Mutations in a minibinder against an HTH LytTR-type domain

The target is an HTH LytTR-type domain-containing protein from Prevotellaceae.

Target sequence: MAKLFFNTRDELTVVDSEEIAVIQANGNYSKILTIYRKEIMLSSGISKVEQTLKSIKEKKSKFVRVGRSLIVNHSFLQKIDLLKQQMLLSCKGNEIRINVSKKTLRVYKDAIATSIKIKNNETVHIGDRGESTL

Starting binder: NNELRRIIRKILRMMRRVARMRKNGELDDEKRERVLRRLRRKLRRAEEAGADETVLAMYRILIFVLEDDGDIEGFAEIFEEGVENQ

Modelled complex:
């Protein structure tokens, strides 16, 4: 289990990175929302939090900053709902739902769809000479 | 096909170069705008050439992420899962 240490002048906060579902900007502060719905406020801005997440030696969770104010644990993504402007994240039977702008969700959804297309192109080249990607 | 794969990998290499600039603090507003202008030209030329929708989507996503000062490395990792996740 990778623990993250957020050390400031007046405070040390320790967070299990495998429990983090999202991180949201809140002015000059950041709010971590765990998959268990615990909220943890950090006195560090979201860019510093992003730097800390990028320094993890073992990358068991894939954190992606999908917009100026939001970092998502990509490993927990279950659903993007453009009409409701919501994202559903889940892990080990726990779920959370967050509101995200339609523009950000569209870009994130499109990136995932594009990744699938890239994978299908590689799979056809390597493994399925006699079978199409259909 | 091989041509599409080559173009995709070329775009991924460019994304990695830009991500490295951002990580190193070398991607100031002026350089970001220069990269955006180059990407917009590449997108326009790809559209005019009838490029594959995958290529067009990659350019559009990269442009949006850069306009929002976003996580180019993270989006490159999403795309590379489609390439390297074997």
């Amino acid at each position: 289990m990778a623990k993250l240490f957020f050390n400031t002048r007046d405070e040390l906060t320790v967070v299990d990175s495998e429990e983090i579902a999202v991180i949201q900007a809140n002015g000059n502060y950041s709010k971590i929302l765990t998959i268990y719905r615990k909220e943890i406020m950090l006195s560090s801005g979201i860019s510093k939090v992003e730097q800390t997440l990028k320094s993890i030696k073992e990358k068991k969770s894939k954190f992606v900053r999908v917009g100026r104010s939001l970092i998502v644990n990509h490993s927990f993504l279950q659903k993007i709902d453009l009409l409701k402007q919501q994202m559903l994240l889940s892990c080990k039977g726990n779920e959370i739902r967050i509101n995200v702008s339609k523009k950000t969700l569209r870009v994130y959804k499109d990136a995932i769809a594009t990744s699938i297309k890239i994978k299908n192109n590689e799979t056809v080249h390597i493994g399925d000479r006699g079978e199409s990607t259909l | 096909n091989n041509e599409l794969r080559r173009i995709i990998r070329k775009i991924l290499r460019m994304m990695r170069r830009v991500a490295r600039m951002r990580k190193n603090g070398e991607l100031d507003d002026e350089k970001r705008e220069r990269v955006l202008r180059r990407l917009r030209r590449k997108l326009r030329r790809a559209e005019e050439a009838g490029a594959d929708e995958t290529v067009l989507a990659m350019y559009r996503i990269l442009i949006f992420v850069l306009e929002d000062d976003g996580d180019i490395e993270g989006f490159a990792e999403i795309f590379e899962e489609g390439v390297e996740n074997q």

Every structure here is predicted, and every statement about binding is inferred from those predictions rather than measured.

Mutant 1 changes alanine 57 to lysine, glycine 70 to alanine and phenylalanine 75 to tyrosine. The modelled interaction gets stronger. In binder helix 4, Tyr75 keeps the ring against target Val66, Val107 and Ala111, adds Tyr108, and hydrogen-bonds to the Val66 backbone. Its hydroxyl plausibly suits this spot, where a hydrophobic patch meets a strand. Binder Ala70 now rests on target Gly67, while Lys57 only grazes the target. No single mutation can be credited, and all three pass into the new parent.

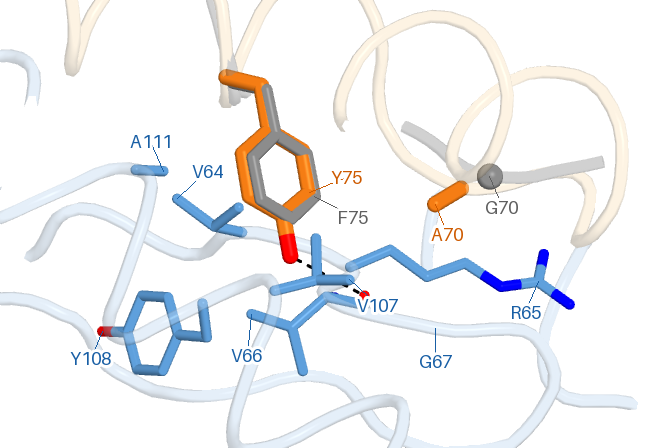
Phenylalanine 75 to tyrosine and glycine 70 to alanine near target Val66, Gly67 and Tyr108, with old side chains gray, new ones orange and target residues blue. These views use one predicted model apiece and draw its polar contacts as dashes; only those that persist from model to model count as bonds in the text.

Mutant 2 takes alanine 70 to threonine, isoleucine 78 to asparagine and phenylalanine 79 to asparagine. It is far less likely to bind, by the model. In the parent's helix 4, Ile78 covers target His74, Tyr108, Ala111 and Ile112, and Phe79 covers Ala111, Thr114 and Ile118. Neither asparagine holds a contact, and the binder adopts a different pose. Small polar groups probably cannot replace this hydrophobic cover, though Thr70 may contribute too.

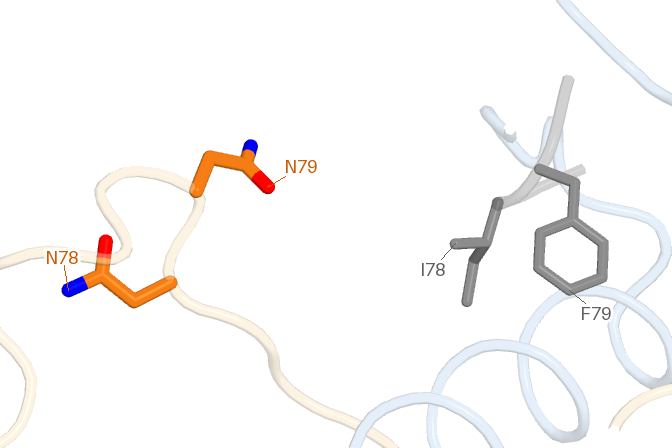
Isoleucine 78 and phenylalanine 79 to asparagine, with the old binder laid onto the new pose and no target residue close enough to draw.

Mutant 3 combines methionine 58 to leucine, aspartate 71 to asparagine and glutamate 77 to leucine. The modelled interaction weakens sharply. Binder Asp71, in the loop before helix 4, has a salt bridge to target Lys54 and a backbone hydrogen bond with Arg65. Asn71 loses both and bonds to target Glu50 instead. Binder residue 58 moves from target Ile118 to Thr114, residue 77 stays peripheral, and the pose shifts. The lost charge is a plausible cause, but is not isolated.

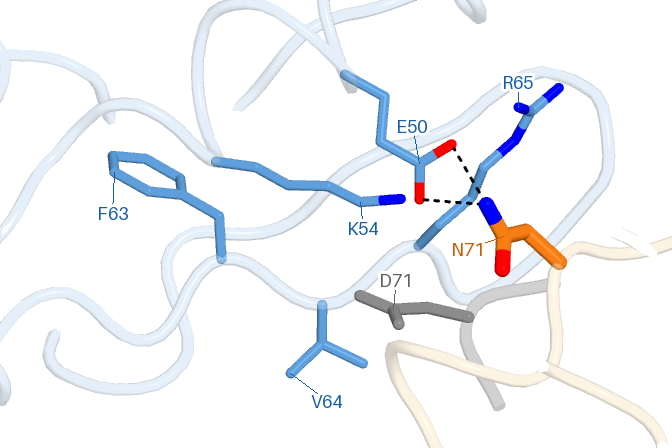
Aspartate 71 to asparagine beside target Glu50, Lys54 and Arg65.

Mutant 4 changes only aspartate 71 to glutamate. By the model, binding becomes much less likely. Glu71 keeps the charge, yet loses the bridge to target Lys54 and the backbone bond with Arg65 while staying near the like-charged Glu50. Binder Glu67 and Asp68 also lose their hydrogen bonds to target Arg68. One extra methylene seems enough to upset the loop's fit.

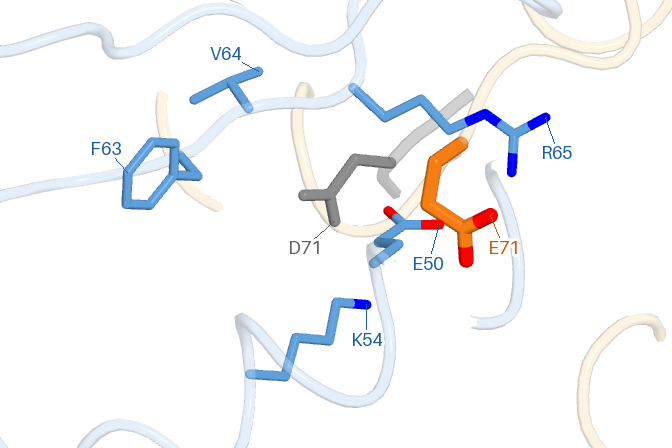
Aspartate 71 to glutamate beside target Glu50, Lys54 and Arg65.

Mutant 5 carries arginine 5 to glutamate, isoleucine 61 to tyrosine and glutamate 84 to lysine. The modelled interaction is far weaker. In the parent, Arg5 of helix 1 pairs with target Glu122, Ile61 of helix 3 fits against Val107, Asp110 and Ala111, and Glu84 is marginal. The mutant cannot be placed reliably, so its contacts are unknown. Crowding by tyrosine and repulsion from the new glutamate are both possible.

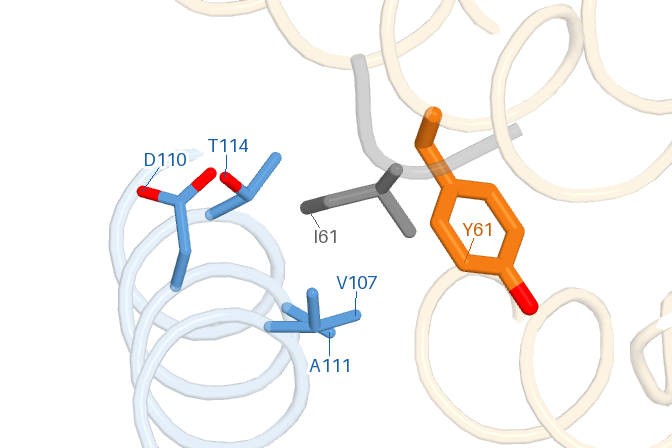
Isoleucine 61 to tyrosine with target Val107, Asp110, Ala111 and Thr114.

Mutant 6 changes arginine 5 to glutamine, alanine 70 to glycine and glycine 74 to phenylalanine. The model makes it much less likely to bind. Binder Gln5 lets go of target Asn121 and Glu122, and Gly70 gives up target Gly67. Phe74 in helix 4 gains contact with target Val64, His74 and Tyr108, but binder Tyr75 loses its hydrogen bond. The added ring may disturb its neighbour, although the three effects cannot be separated.

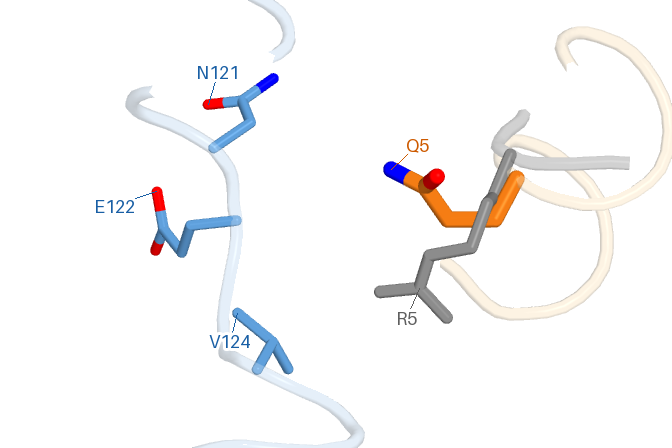
Arginine 5 to glutamine near target Asn121 and Glu122.

Mutant 7 changes arginine 5 to histidine. The modelled interaction is about the same, and the parent stays. His5 still lies against target Glu122, without the salt bridge or the hydrogen bond to the Asn121 backbone. Those bonds appear dispensable, which suggests that losing them does not alone explain mutants 5 and 6.

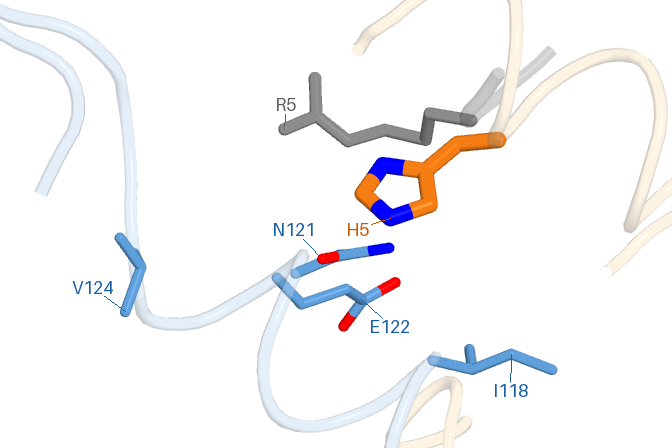
Arginine 5 to histidine near target Ile118, Asn121 and Glu122.

Mutant 8 replaces aspartate 68 with threonine. Binding is less likely, by the model. At the end of binder helix 3, Asp68 hydrogen-bonds to the backbone of target Arg68, whereas Thr68 only leans against that residue. Salt bridges from binder Arg9 to target Glu122 and binder Glu81 to target Lys62 also disappear. Threonine's branched shape may fit this helix end poorly.

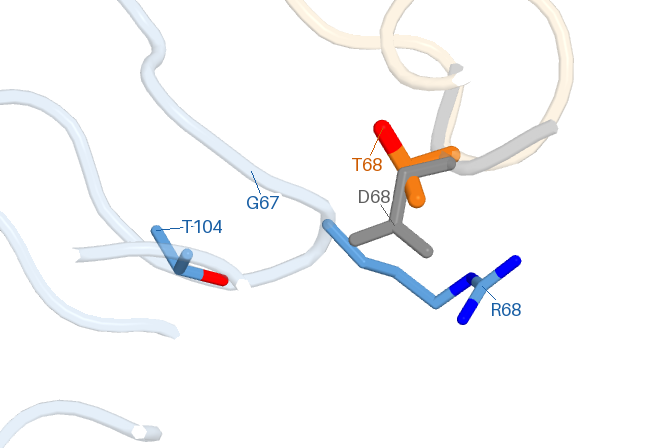
Aspartate 68 to threonine with target Gly67, Arg68 and Thr104.

Mutant 9 joins arginine 9 to alanine, lysine 57 to leucine and aspartate 71 to glutamine. The modelled interaction gets much weaker. No dependable pose emerges. The mutations remove the charges that paired binder Arg9 with target Glu122 and binder Asp71 with target Lys54, while Lys57 had little contact to lose. Given mutant 4, a longer side chain at 71 is a reasonable suspect.

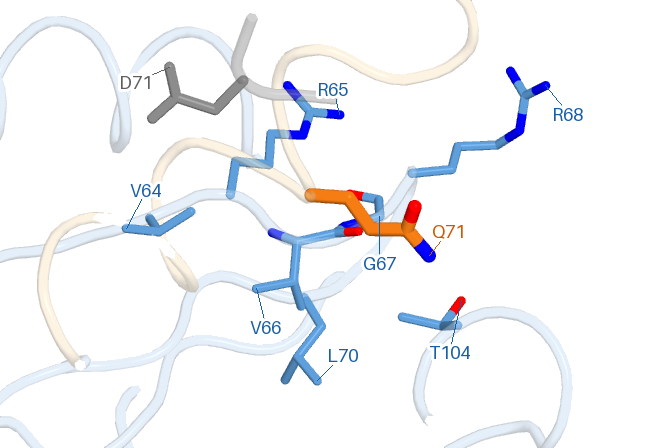
Aspartate 71 to glutamine, with the mutant laid onto the parent's pose near target Arg65, Gly67 and Arg68.

Mutant 10 changes lysine 57 to histidine, aspartate 68 to serine and tyrosine 75 to leucine. Its modelled chance of binding falls steeply. Of the tyrosine's partners on the target, Leu75 keeps only Val107, and it has no hydroxyl for the Val66 backbone. Binder Ser68 leaves target Arg68, His57 stays marginal, and the pose shifts. Leucine probably underfills the ring's site, though serine may share the cost.

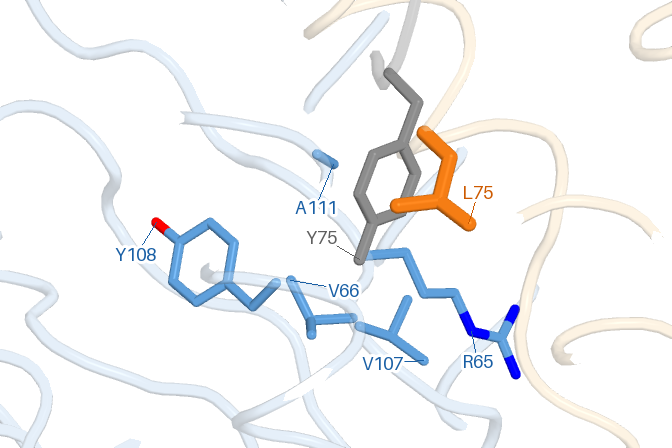
Tyrosine 75 to leucine among target Val66, Val107, Tyr108 and Ala111.

Mutant 11 has arginine 9 to phenylalanine, tyrosine 75 to phenylalanine and glutamate 81 to leucine. It too is far less likely to bind, by the model. Phe75 keeps its hydrophobic contact with target Val66, Val107 and Ala111, but loses Tyr108 and the hydrogen bond. Binder Phe9 and Leu81 forfeit the salt bridges to target Glu122 and Lys62. The result fits a role for the hydroxyl without proving one.

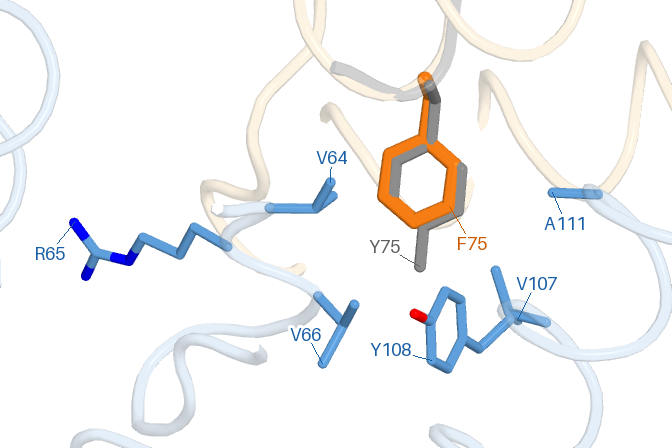
Tyrosine 75 to phenylalanine among target Val66, Val107, Tyr108 and Ala111.

Mutant 12 changes aspartate 71 to tyrosine. The modelled interaction becomes far weaker. The ring lies against target Arg65 and Gly67, but the Lys54 bridge and the backbone bond are gone. Binder Ile61 and Phe64 also lose target Val107 and Thr104, respectively. Together with the other substitutions at 71, this suggests a need for both short reach and negative charge.

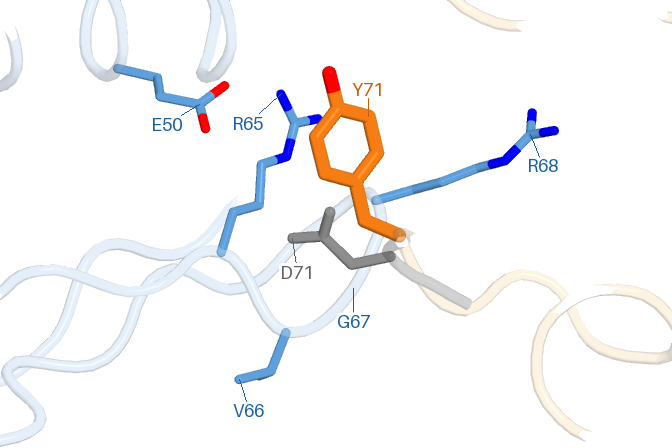
Aspartate 71 to tyrosine near target Glu50, Arg65 and Gly67, with the old binder laid onto the new pose.

Mutant 13 changes arginine 22 to lysine. It is more likely to bind, by the model, and becomes the parent. Neither side chain at this helix 1 position has a lasting contact with the target, and binder Asp68 even loses its backbone-to-backbone bond with target Arg68. The contacts do not explain the gain.

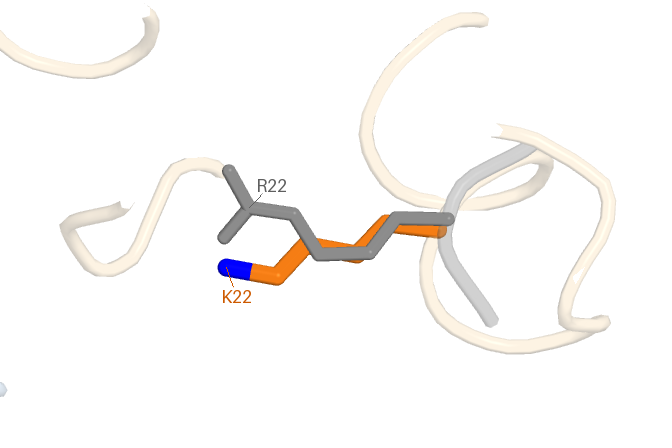
Arginine 22 to lysine, with no target residue close enough to draw.

Mutant 14 combines aspartate 68 to asparagine, glutamate 77 to asparagine and glutamate 81 to alanine. The modelled interaction strengthens, and all three are carried forward. Binder Asn68 stays against target Arg68 without the former salt bridge or hydrogen bond. In helix 4, Asn77 makes no lasting contact and Ala81 gives up target Lys62. The bridge from binder Arg9 to target Glu122 goes too, so these bonds are evidently not essential. Shedding negative charge might help, but the contacts offer no clear reason.

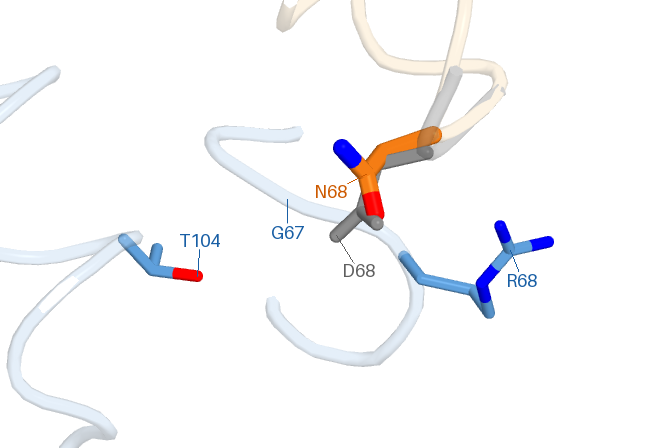
Aspartate 68 to asparagine with target Gly67, Arg68 and Thr104.

Mutant 15 changes arginine 16 to tyrosine, leucine 62 to phenylalanine and asparagine 85 to alanine. By the model, it is about as likely to bind as the parent, which is kept. These positions, in helix 1, helix 3 and the tail, do not engage the target before or after. New bonds elsewhere, including binder Glu80 to target Lys60, bring no evident benefit.

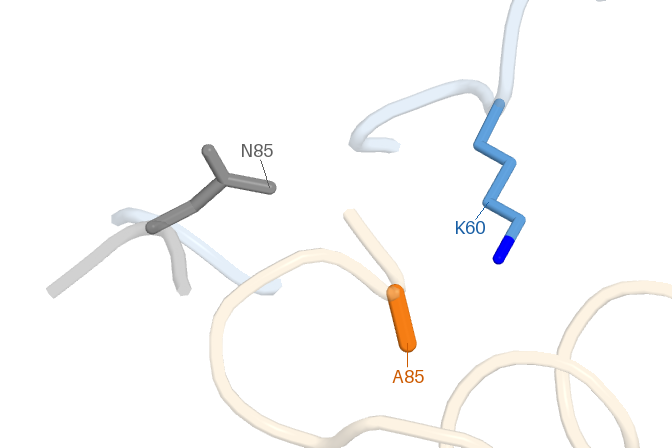
Asparagine 85 to alanine near target Lys60, with the old binder laid onto the new pose.

Mutant 16 changes threonine 54 to isoleucine. The modelled interaction is essentially unchanged, so the mutation is not kept. In helix 3, Ile54 settles against target Lys117 and Ile118, which threonine only brushed, but binder Met58 loses Ile118. One hydrophobic contact may simply replace another.

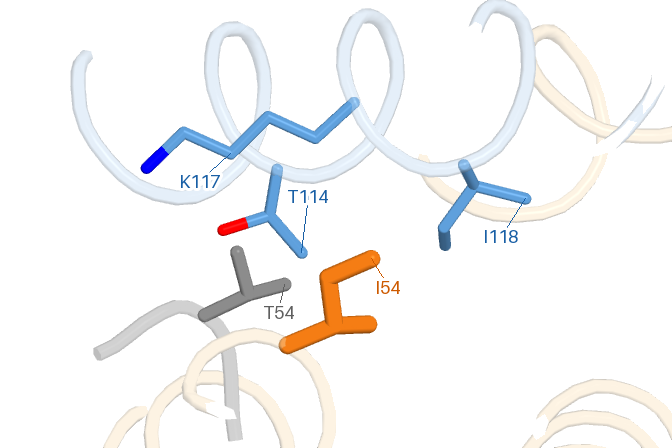
Threonine 54 to isoleucine with target Thr114, Lys117 and Ile118.

The best design is mutant 14, which has a confidently predicted interface and is far more likely to bind than the start, by the model. It carries Lys22, Lys57, Asn68, Ala70, Tyr75, Asn77 and Ala81.

Final binder: NNELRRIIRKILRMMRRVARMKKNGELDDEKRERVLRRLRRKLRRAEEAGADETVLKMYRILIFVLENDADIEGYANIFEAGVENQ

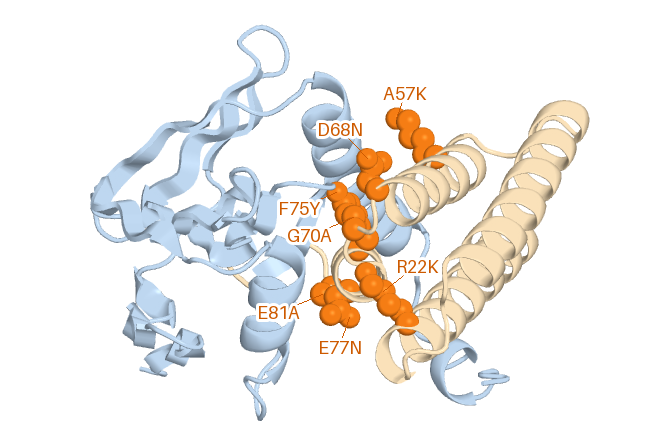
The final complex, with the target pale blue, the binder pale orange and side chains that differ from the start as orange spheres.

The predictions favor hydrophobic cover for the target's helical face from Val107 to Ile118. Binder Ile61, Phe64, Tyr75, Ile78 and Phe79 supply most of it, with Ile8 and Met58 at Ile118. Tyrosine appears to suit position 75 because it also bonds to the target's Val66 backbone. The clearest preference is for aspartate at binder 71, short and charged, beside target Lys54 and Arg65. Nearby, the best design has alanine at 70 against target Gly67 and asparagine at 68 against target Arg68. The outlying salt bridges of binder residues 5, 9 and 81 seem less important.

Single mutations argue against glutamate or tyrosine at 71 and threonine at 68. With less certainty, since they come in groups, the predictions also disfavor amides at 71, 78 and 79, large rings at 61 and 74, and loss of the tyrosine at 75.